The surface that the binder covered on its target, a Helotiales protein containing a ubiquitin 3 binding protein But2 C-terminal domain, was a stretch of β-strands bordered by loops, with aliphatic and aromatic side chains set among polar ones. The binder was a helical minibinder of 64 residues.

Target sequence: MRFSRIVGSLLSAAAAVLAQEVDGYITIKHDIFVASIPAQWSGALELSHWLEPGEETIVPYSPIGAGTSIKISRDTDLTHGILQFEYTNNVLGPNQGCEIYLNLSDVDGRKSGEPGSPFIDAHINYYPVGVGSETCNMDILECLPWVECEAAFRHAWDNKKVHSCNKRPEGFVIELHQD

Starting binder: MMTRQELYDLFVEKALESAGKNDELFSLVESANRHYLKSIGIDMSDDEFDDLMDEVKDGWIELR

Computed backbone of the complex, before any changes:
């Protein structure tokens, strides 16, 4: 039956986590001051907060079946641009395709004429690490400072920019830094 | 062998589960759907797949 839907949407908490946990982490490294929100599962939205520069922030993988959009900005109310780091864990169940799909996106930041990402002046990296990373169809997604980022979705249906890993990596790293 | 209606129903359900209301996450689900069809041996042309995904997207938008 639809265990993953019930798990991911209702509790954003204990019941969902217990039924479909996977090991792994997203590590956010930044040497600039940023505002971040918690990972968003299946429509759940938590309040954003500031992340201190120079510290690592660790976010566990979402449960199997859930899509997650990690939103990073320069303000806690997300009104001046958003950069999104997104992934889904085995949407169609085990052994039915790749274990993870991912993208980089600035689409939420482009609402109503907004410029997209507020990090045009930063070097952005998004890459898999550890066991399983060798199964990904990419090494790194990169945005260079002062260059419009070709690696990122600029429209909801930029499907050619979707990436996948046959096996879920031990983790991903997100880097935002000034050159 | 799954019928087109069965595939449609499955893919709408998966979109609701994984993407919720997020358009970019739906794009990830579409990529997974393409890989799924290949994994179960269904040989669908790009045009047929795109047509099916258009129908799936419409259903997902109505139900989300």
């Amino acid at each position: 039956m639809r265990f993953s839907r019930i798990v991911g949407s209702l509790l954003s908490a204990a019941a969902a986590v217990l039924a479909q946990e996977v090991d792994g982490y997203i590590t956010i490294k930044h040497d600039i001051f940023v505002a971040s929100i918690p990972a968003q599962w299946s429509g759940a939205l938590e309040l954003s907060h500031w992340l201190e520069p120079g510290e690592e922030t660790i976010v566990p993988y979402s449960p199997i079946g859930a899509g997650t959009s990690i939103k990073i900005s320069r303000d806690t109310d997300l009104t001046h641009g958003i950069l999104q780091f997104e992934y889904t864990n085995n949407v169609l169940g085990p052994n039915q395709g790749c274990e993870i799909y991912l993208n980089l996106s600035d689409v939420d930041g482009r609402k109503s004429g907004e410029p997209g990402s507020p990090f045009i002046d930063a070097h952005i990296n998004y890459y898999p690490v550890g066991v399983g990373s060798e199964t990904c169809n990419m090494d790194i997604l990169e945005c260079l400072p002062w260059v419009e980022c070709e690696a990122a979705f600029r429209h909801a249906w930029d499907n050619k920019k979707v990436h996948s890993c046959n096996k879920r990596p031990e983790g991903f790293v997100i880097e935002l830094h000034q050159d | 062998m799954m019928t087109r209606q069965e595939l449609y129903d499955l893919f709408v359900e998966k979109a609701l589960e994984s993407a919720g209301k997020n358009d970019e996450l739906f794009s990830l689900v579409e990529s997974a759907n393409r890989h799924y069809l290949k994994s179960i041996g269904i040989d669908m042309s790009d045009d047929e797949f795109d047509d099916l995904m258009d129908e799936v997207k419409d259903g997902w938008i109505e139900l989300r």

All structures and changes in binding described here were predicted, not measured. At the outset, the binder's second helix lay across the strands, with its L28 against target Y87, T88, Y101, L102, N103 and V162. Each trial made substitutions in the best design so far, the parent sequence, and was compared with it.

Trial 1 combined L25->A and S27->Y, which at first pass seemed to hurt predicted binding badly. Binder L25 had rested on target G67, T68 and E86, while S27 had touched target F153 and hydrogen-bonded to N159 and the A156 backbone. The variant had no reliable pose, so shortening the leucine and crowding the serine's site were both possible causes.

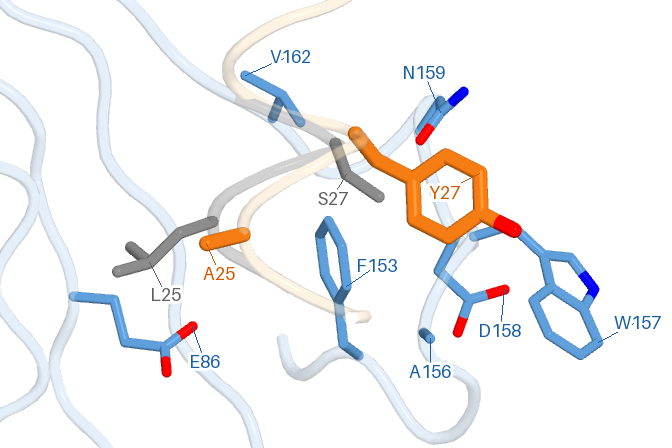
L25->A and S27->Y on the parent's pose near target E86, F153 and N159, with old side chains gray, new ones orange and target residues blue. Here and below, any dashes link polar atoms that lie close in one sampled model; the text follows the consensus of the predictions, so the two can differ.

In trial 2, the L16->F and V29->W mutant was expected to bind less avidly than the parent sequence. Binder L16 had made no steady target contact, whereas V29 had leaned on target V91. An indole may have been too large there, but the variant could not be placed with confidence.

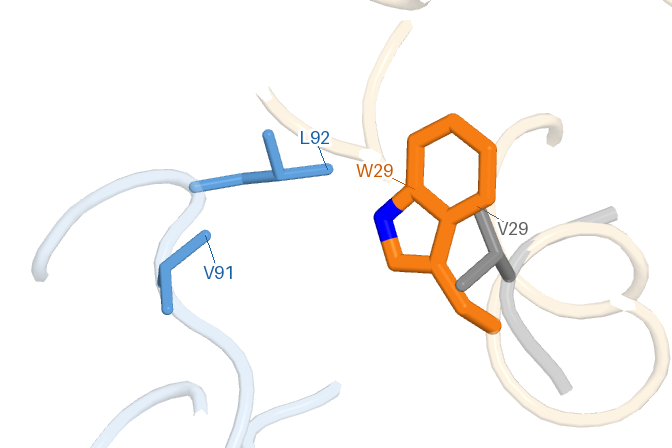
V29->W beside target V91 and L92.

What E30->A and S31->V did in trial 3 was boost predicted binding greatly. Alanine gave up the glutamate's hydrogen bond to target N159. Valine kept the serine's neighbors, target Y101 and V162, and plausibly suited their nonpolar faces better than a hydroxyl. Elsewhere, binder F26 and K57 reached target W157, while S27 lost its bond to the A156 backbone. Both substitutions were carried forward.

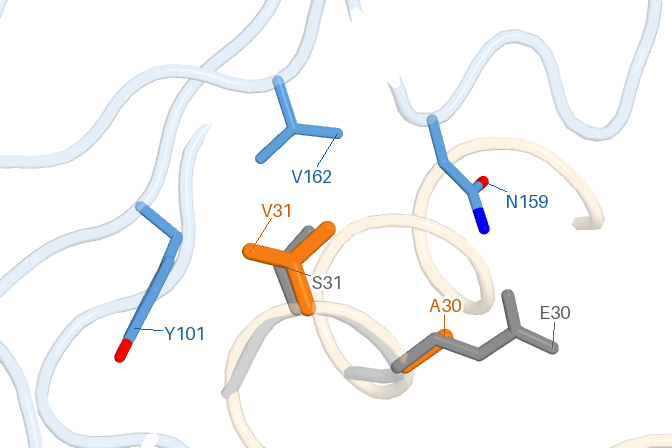
E30->A and S31->V with target Y101, N159 and V162.

For trial 4, the model indicated that A32->E and Y36->T severely weakened the interface. Binder A32 had sat against target V91 and Y101, and Y36 against L92 and Q96. No dependable pose emerged. The pair probably forced a charge into a nonpolar patch while withdrawing much of a side chain that covered it.

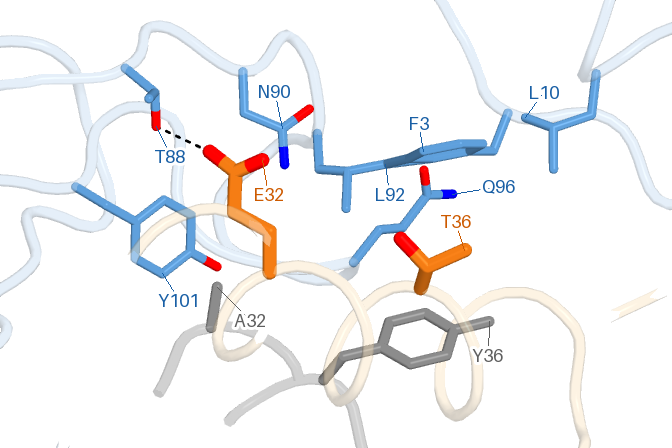
A32->E and Y36->T near target L92, Q96 and Y101.

For the binder carrying E24->T and S39->A, in trial 5, predicted association was favored over the parent sequence. Binder E24 had stood close to the like charges of target E86 and D108. Threonine removed that apparent repulsion, hydrogen-bonded to target Q84 and E86, and stayed against V107 and F153. Alanine settled onto target Q96, which the serine had only grazed. Charge relief was an attractive explanation, though untested alone, and both substitutions were kept.

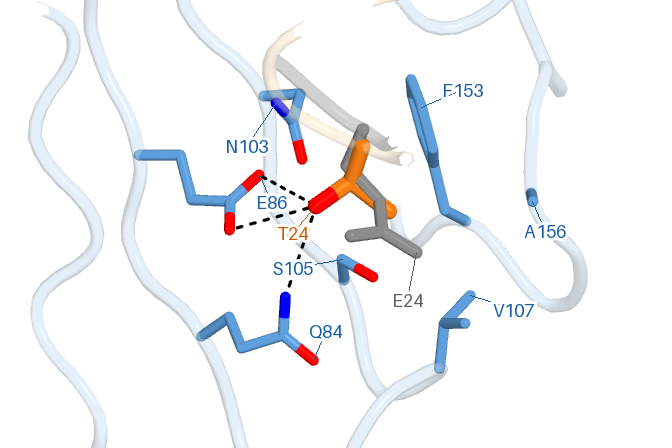
E24->T among target Q84, E86, V107 and F153.

Predicted binding after N33->A and Y36->L, in trial 6, was stronger. Binder position 33 only brushed target L92 before and after. Leucine at 36 gave up target Q96 but retained L92, perhaps a neater aliphatic match. Binder F11 also reached L92, and T24 gained contact with target S105 and a backbone hydrogen bond to N103, although binder K14 left target V91. This variant became the parent sequence.

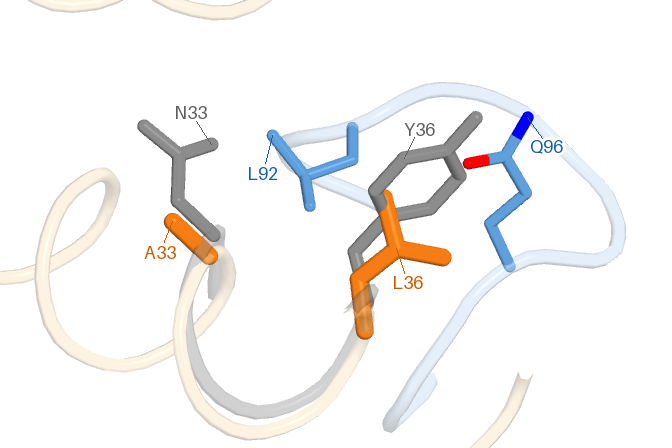
N33->A and Y36->L with target L92 and Q96.

Trial 7 introduced S27->I and A32->S, which appeared to harm predicted binding greatly. Isoleucine touched target F153, W157 and N159 but could not reproduce the serine's hydrogen bond to N159. Serine at 32 kept target Y101 and lost L92. Binder D23 also lost its salt bridge to target K111, and T24 its bonds to Q84 and N103. Each substitution seemed to bring the wrong polarity to its site.

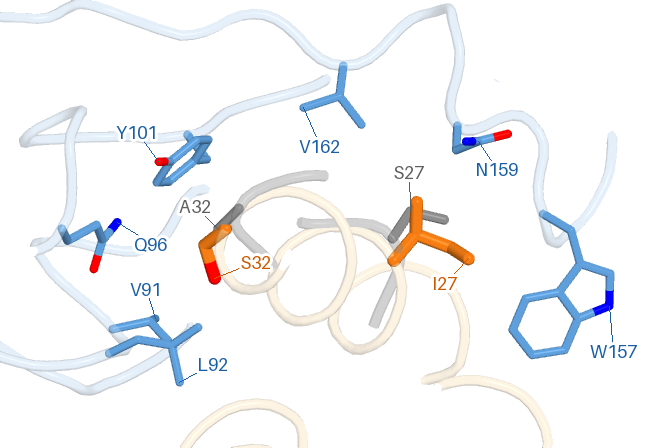
S27->I and A32->S near target L92, Y101, W157 and N159.

The F11->L and K14->L mutant of trial 8 was expected to bind far less avidly than the parent sequence. Both original binder side chains had lain against target L92, and neither leucine held a steady contact. Binder A32 lost L92 as well. New contacts, including a hydrogen bond from binder S18 to the target G65 backbone, evidently did not compensate. Reach may have mattered more here than hydrophobicity alone.

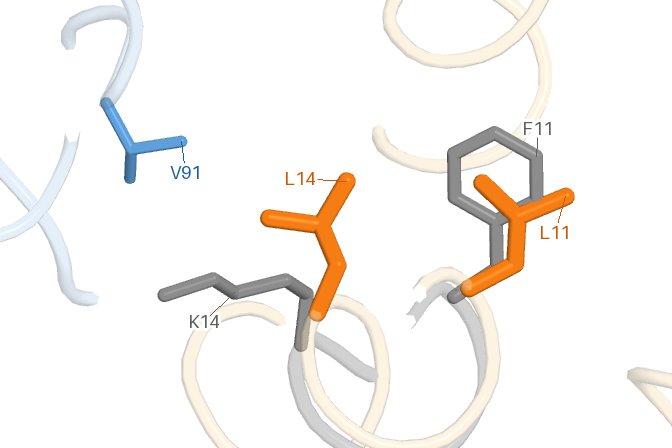
F11->L and K14->L near target V91, with the old binder laid onto the new pose.

In trial 9, L25->E and F26->A sharply reduced predicted binding. The variant had no trustworthy pose, but the parent suggested two liabilities. Glutamate put a negative charge where leucine had touched target E86, and alanine removed the ring that had rested on target W157.

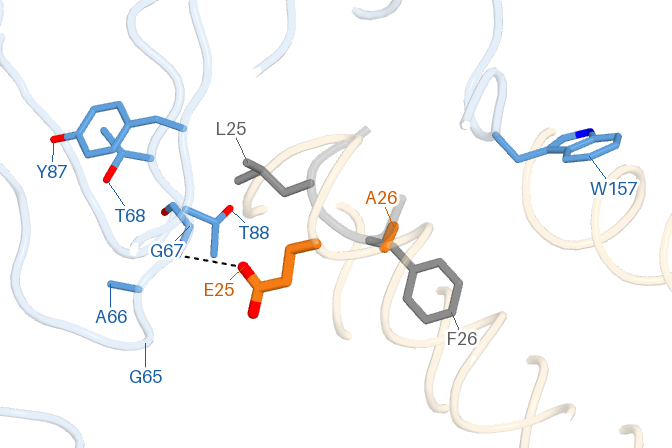
L25->E and F26->A near target G67, T68 and W157.

In trial 10, the model had F26->L and A32->M weakening the interface. Leucine still met target W157, and methionine added target T88 and N90 to the alanine's L92 and Y101. Yet binder D23 lost its salt bridge and T24 its backbone bond to target N103. The longer methionine may have nudged the helix, or leucine may have been a poorer partner for the indole.

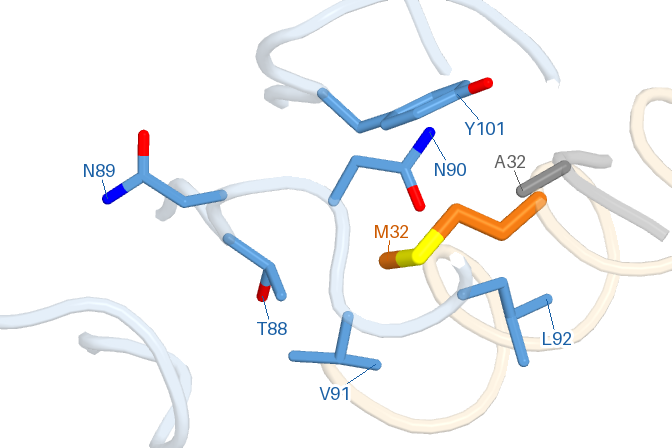
A32->M among target T88, N90, L92 and Y101.

With L16->F and H35->Y, in trial 11, predicted association was disfavored relative to the parent sequence. Binder position 16 remained without a steady target contact. Tyrosine at 35 touched target C98 and Y101 but lacked the histidine's hydrogen bond to Y101, and binder T24 lost its bond to target N103. The missing bonds were a plausible cause, although an effect of F16 on the binder's fold could not be excluded.

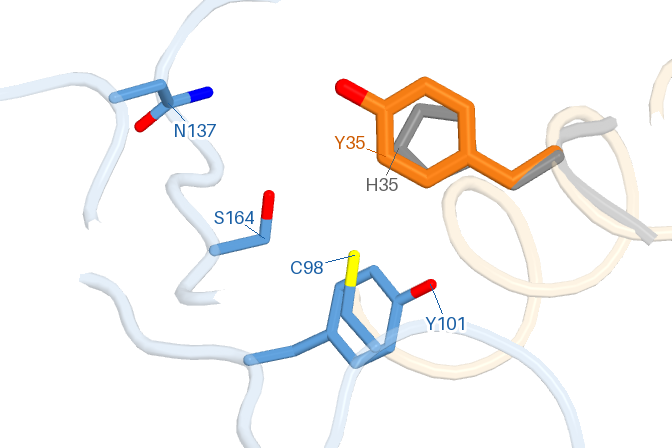
H35->Y beside target C98 and Y101.

Computed binding after D23->W and V31->F, in trial 12, was much weaker. Tryptophan exchanged the aspartate's salt bridge to target K111 and its contact with W157 for a contact with A156. Phenylalanine kept target Y101 and V162 but lost N159, and binder T24 parted from target N103 and S105. The extra bulk apparently could not replace a charge pair and a compact fit.

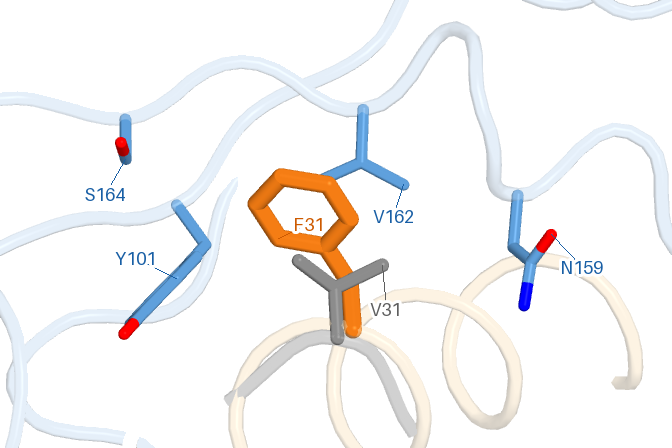
V31->F with target Y101, N159 and V162.

Trial 13 restored two starting residues through V31->S and L36->Y, and this seemed to hurt predicted binding. Serine kept target Y101 and V162 but not N159, tyrosine regained target Q96 alongside L92, and binder T24 left target S105. The result suggested that at least one of the two aliphatic residues had contributed to the earlier gains, without showing which.

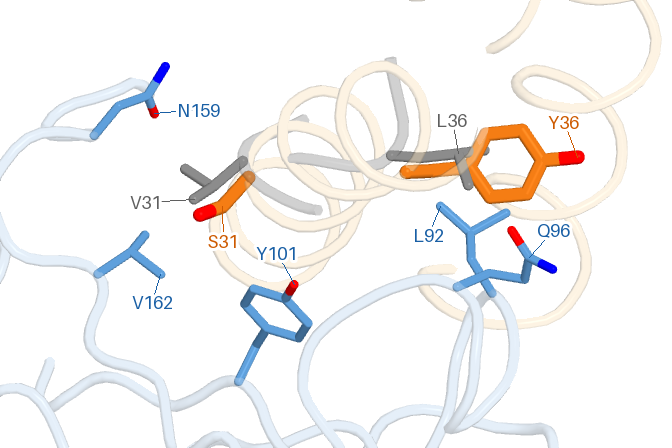
V31->S and L36->Y with target L92, Q96, Y101 and V162.

The D23->S and F26->I mutant of trial 14 was predicted to bind much less avidly than the parent sequence, and its placement was uncertain. Both original binder residues had touched target W157, and D23 had paired with target K111. Removing the charge and the aromatic ring together probably loosened this end of the helix.

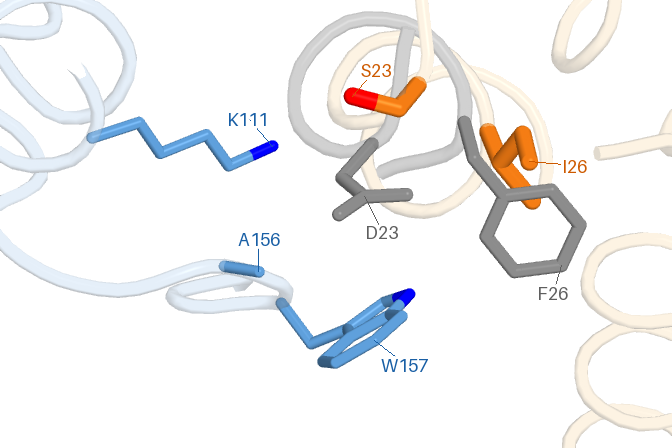
D23->S and F26->I on the parent's pose near target K111, A156 and W157.

The effect of F11->G and A19->S in trial 15 was a large fall in predicted binding. Glycine lost the phenylalanine's contact with target L92 and may also have destabilized the first helix, while binder position 19 still only skimmed target S42. The pose shifted, costing binder D23 its salt bridge and T24 its contacts with target N103 and S105.

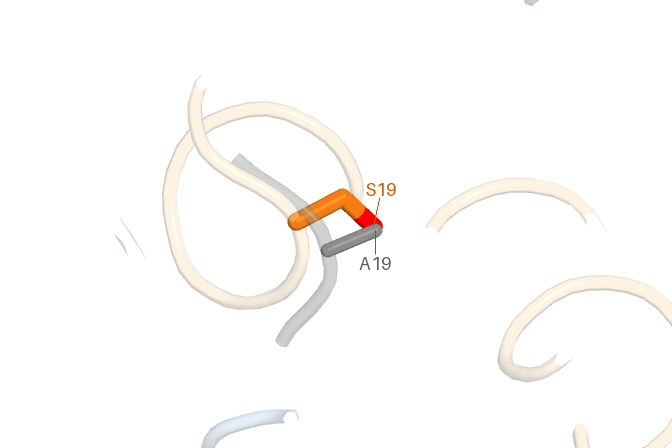
A19->S, with no target residue close enough to be drawn.

The best design overall came from trial 6 and carried E24->T, E30->A, S31->V, N33->A, Y36->L and S39->A. Its interface was modelled with confidence, and its predicted binding was far better than that of the starting binder.

Final binder: MMTRQELYDLFVEKALESAGKNDTLFSLVAVAARHLLKAIGIDMSDDEFDDLMDEVKDGWIELR

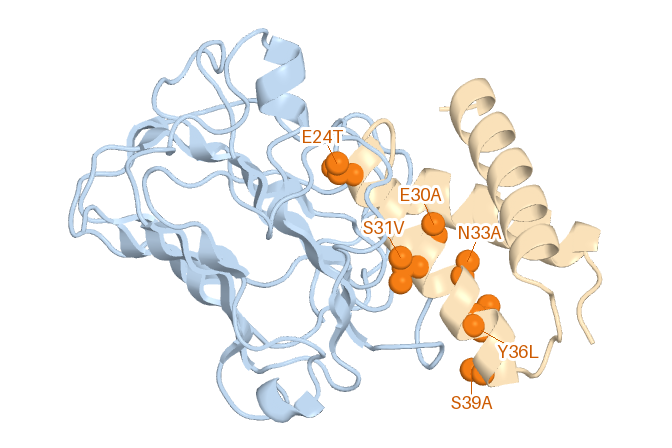
The whole final complex, with the target pale blue, the binder pale orange and the side chains that differ from the start as orange spheres.

Because the substitutions came in pairs, the preferences of single positions remained inferences. The predictions favored an interface carried by the binder's second helix, with leucines at 25 and 28 on the central surface, a compact valine at 31 against target Y101 and V162, and a small nonpolar alanine at 32. Target L92 was best covered by binder F11, K14 and L36, and target W157 by an aromatic ring at 26. The favored polar contacts joined binder D23 to target K111, a neutral hydroxyl at 24 to target Q84 and E86, binder S27 to target N159, and binder H35 to target Y101. The predictions argued against acidic side chains near target E86, bulky residues at binder positions 27, 29 and 31, size or polarity at 32, and trading hydrogen bonds or the salt bridge for extra nonpolar contact.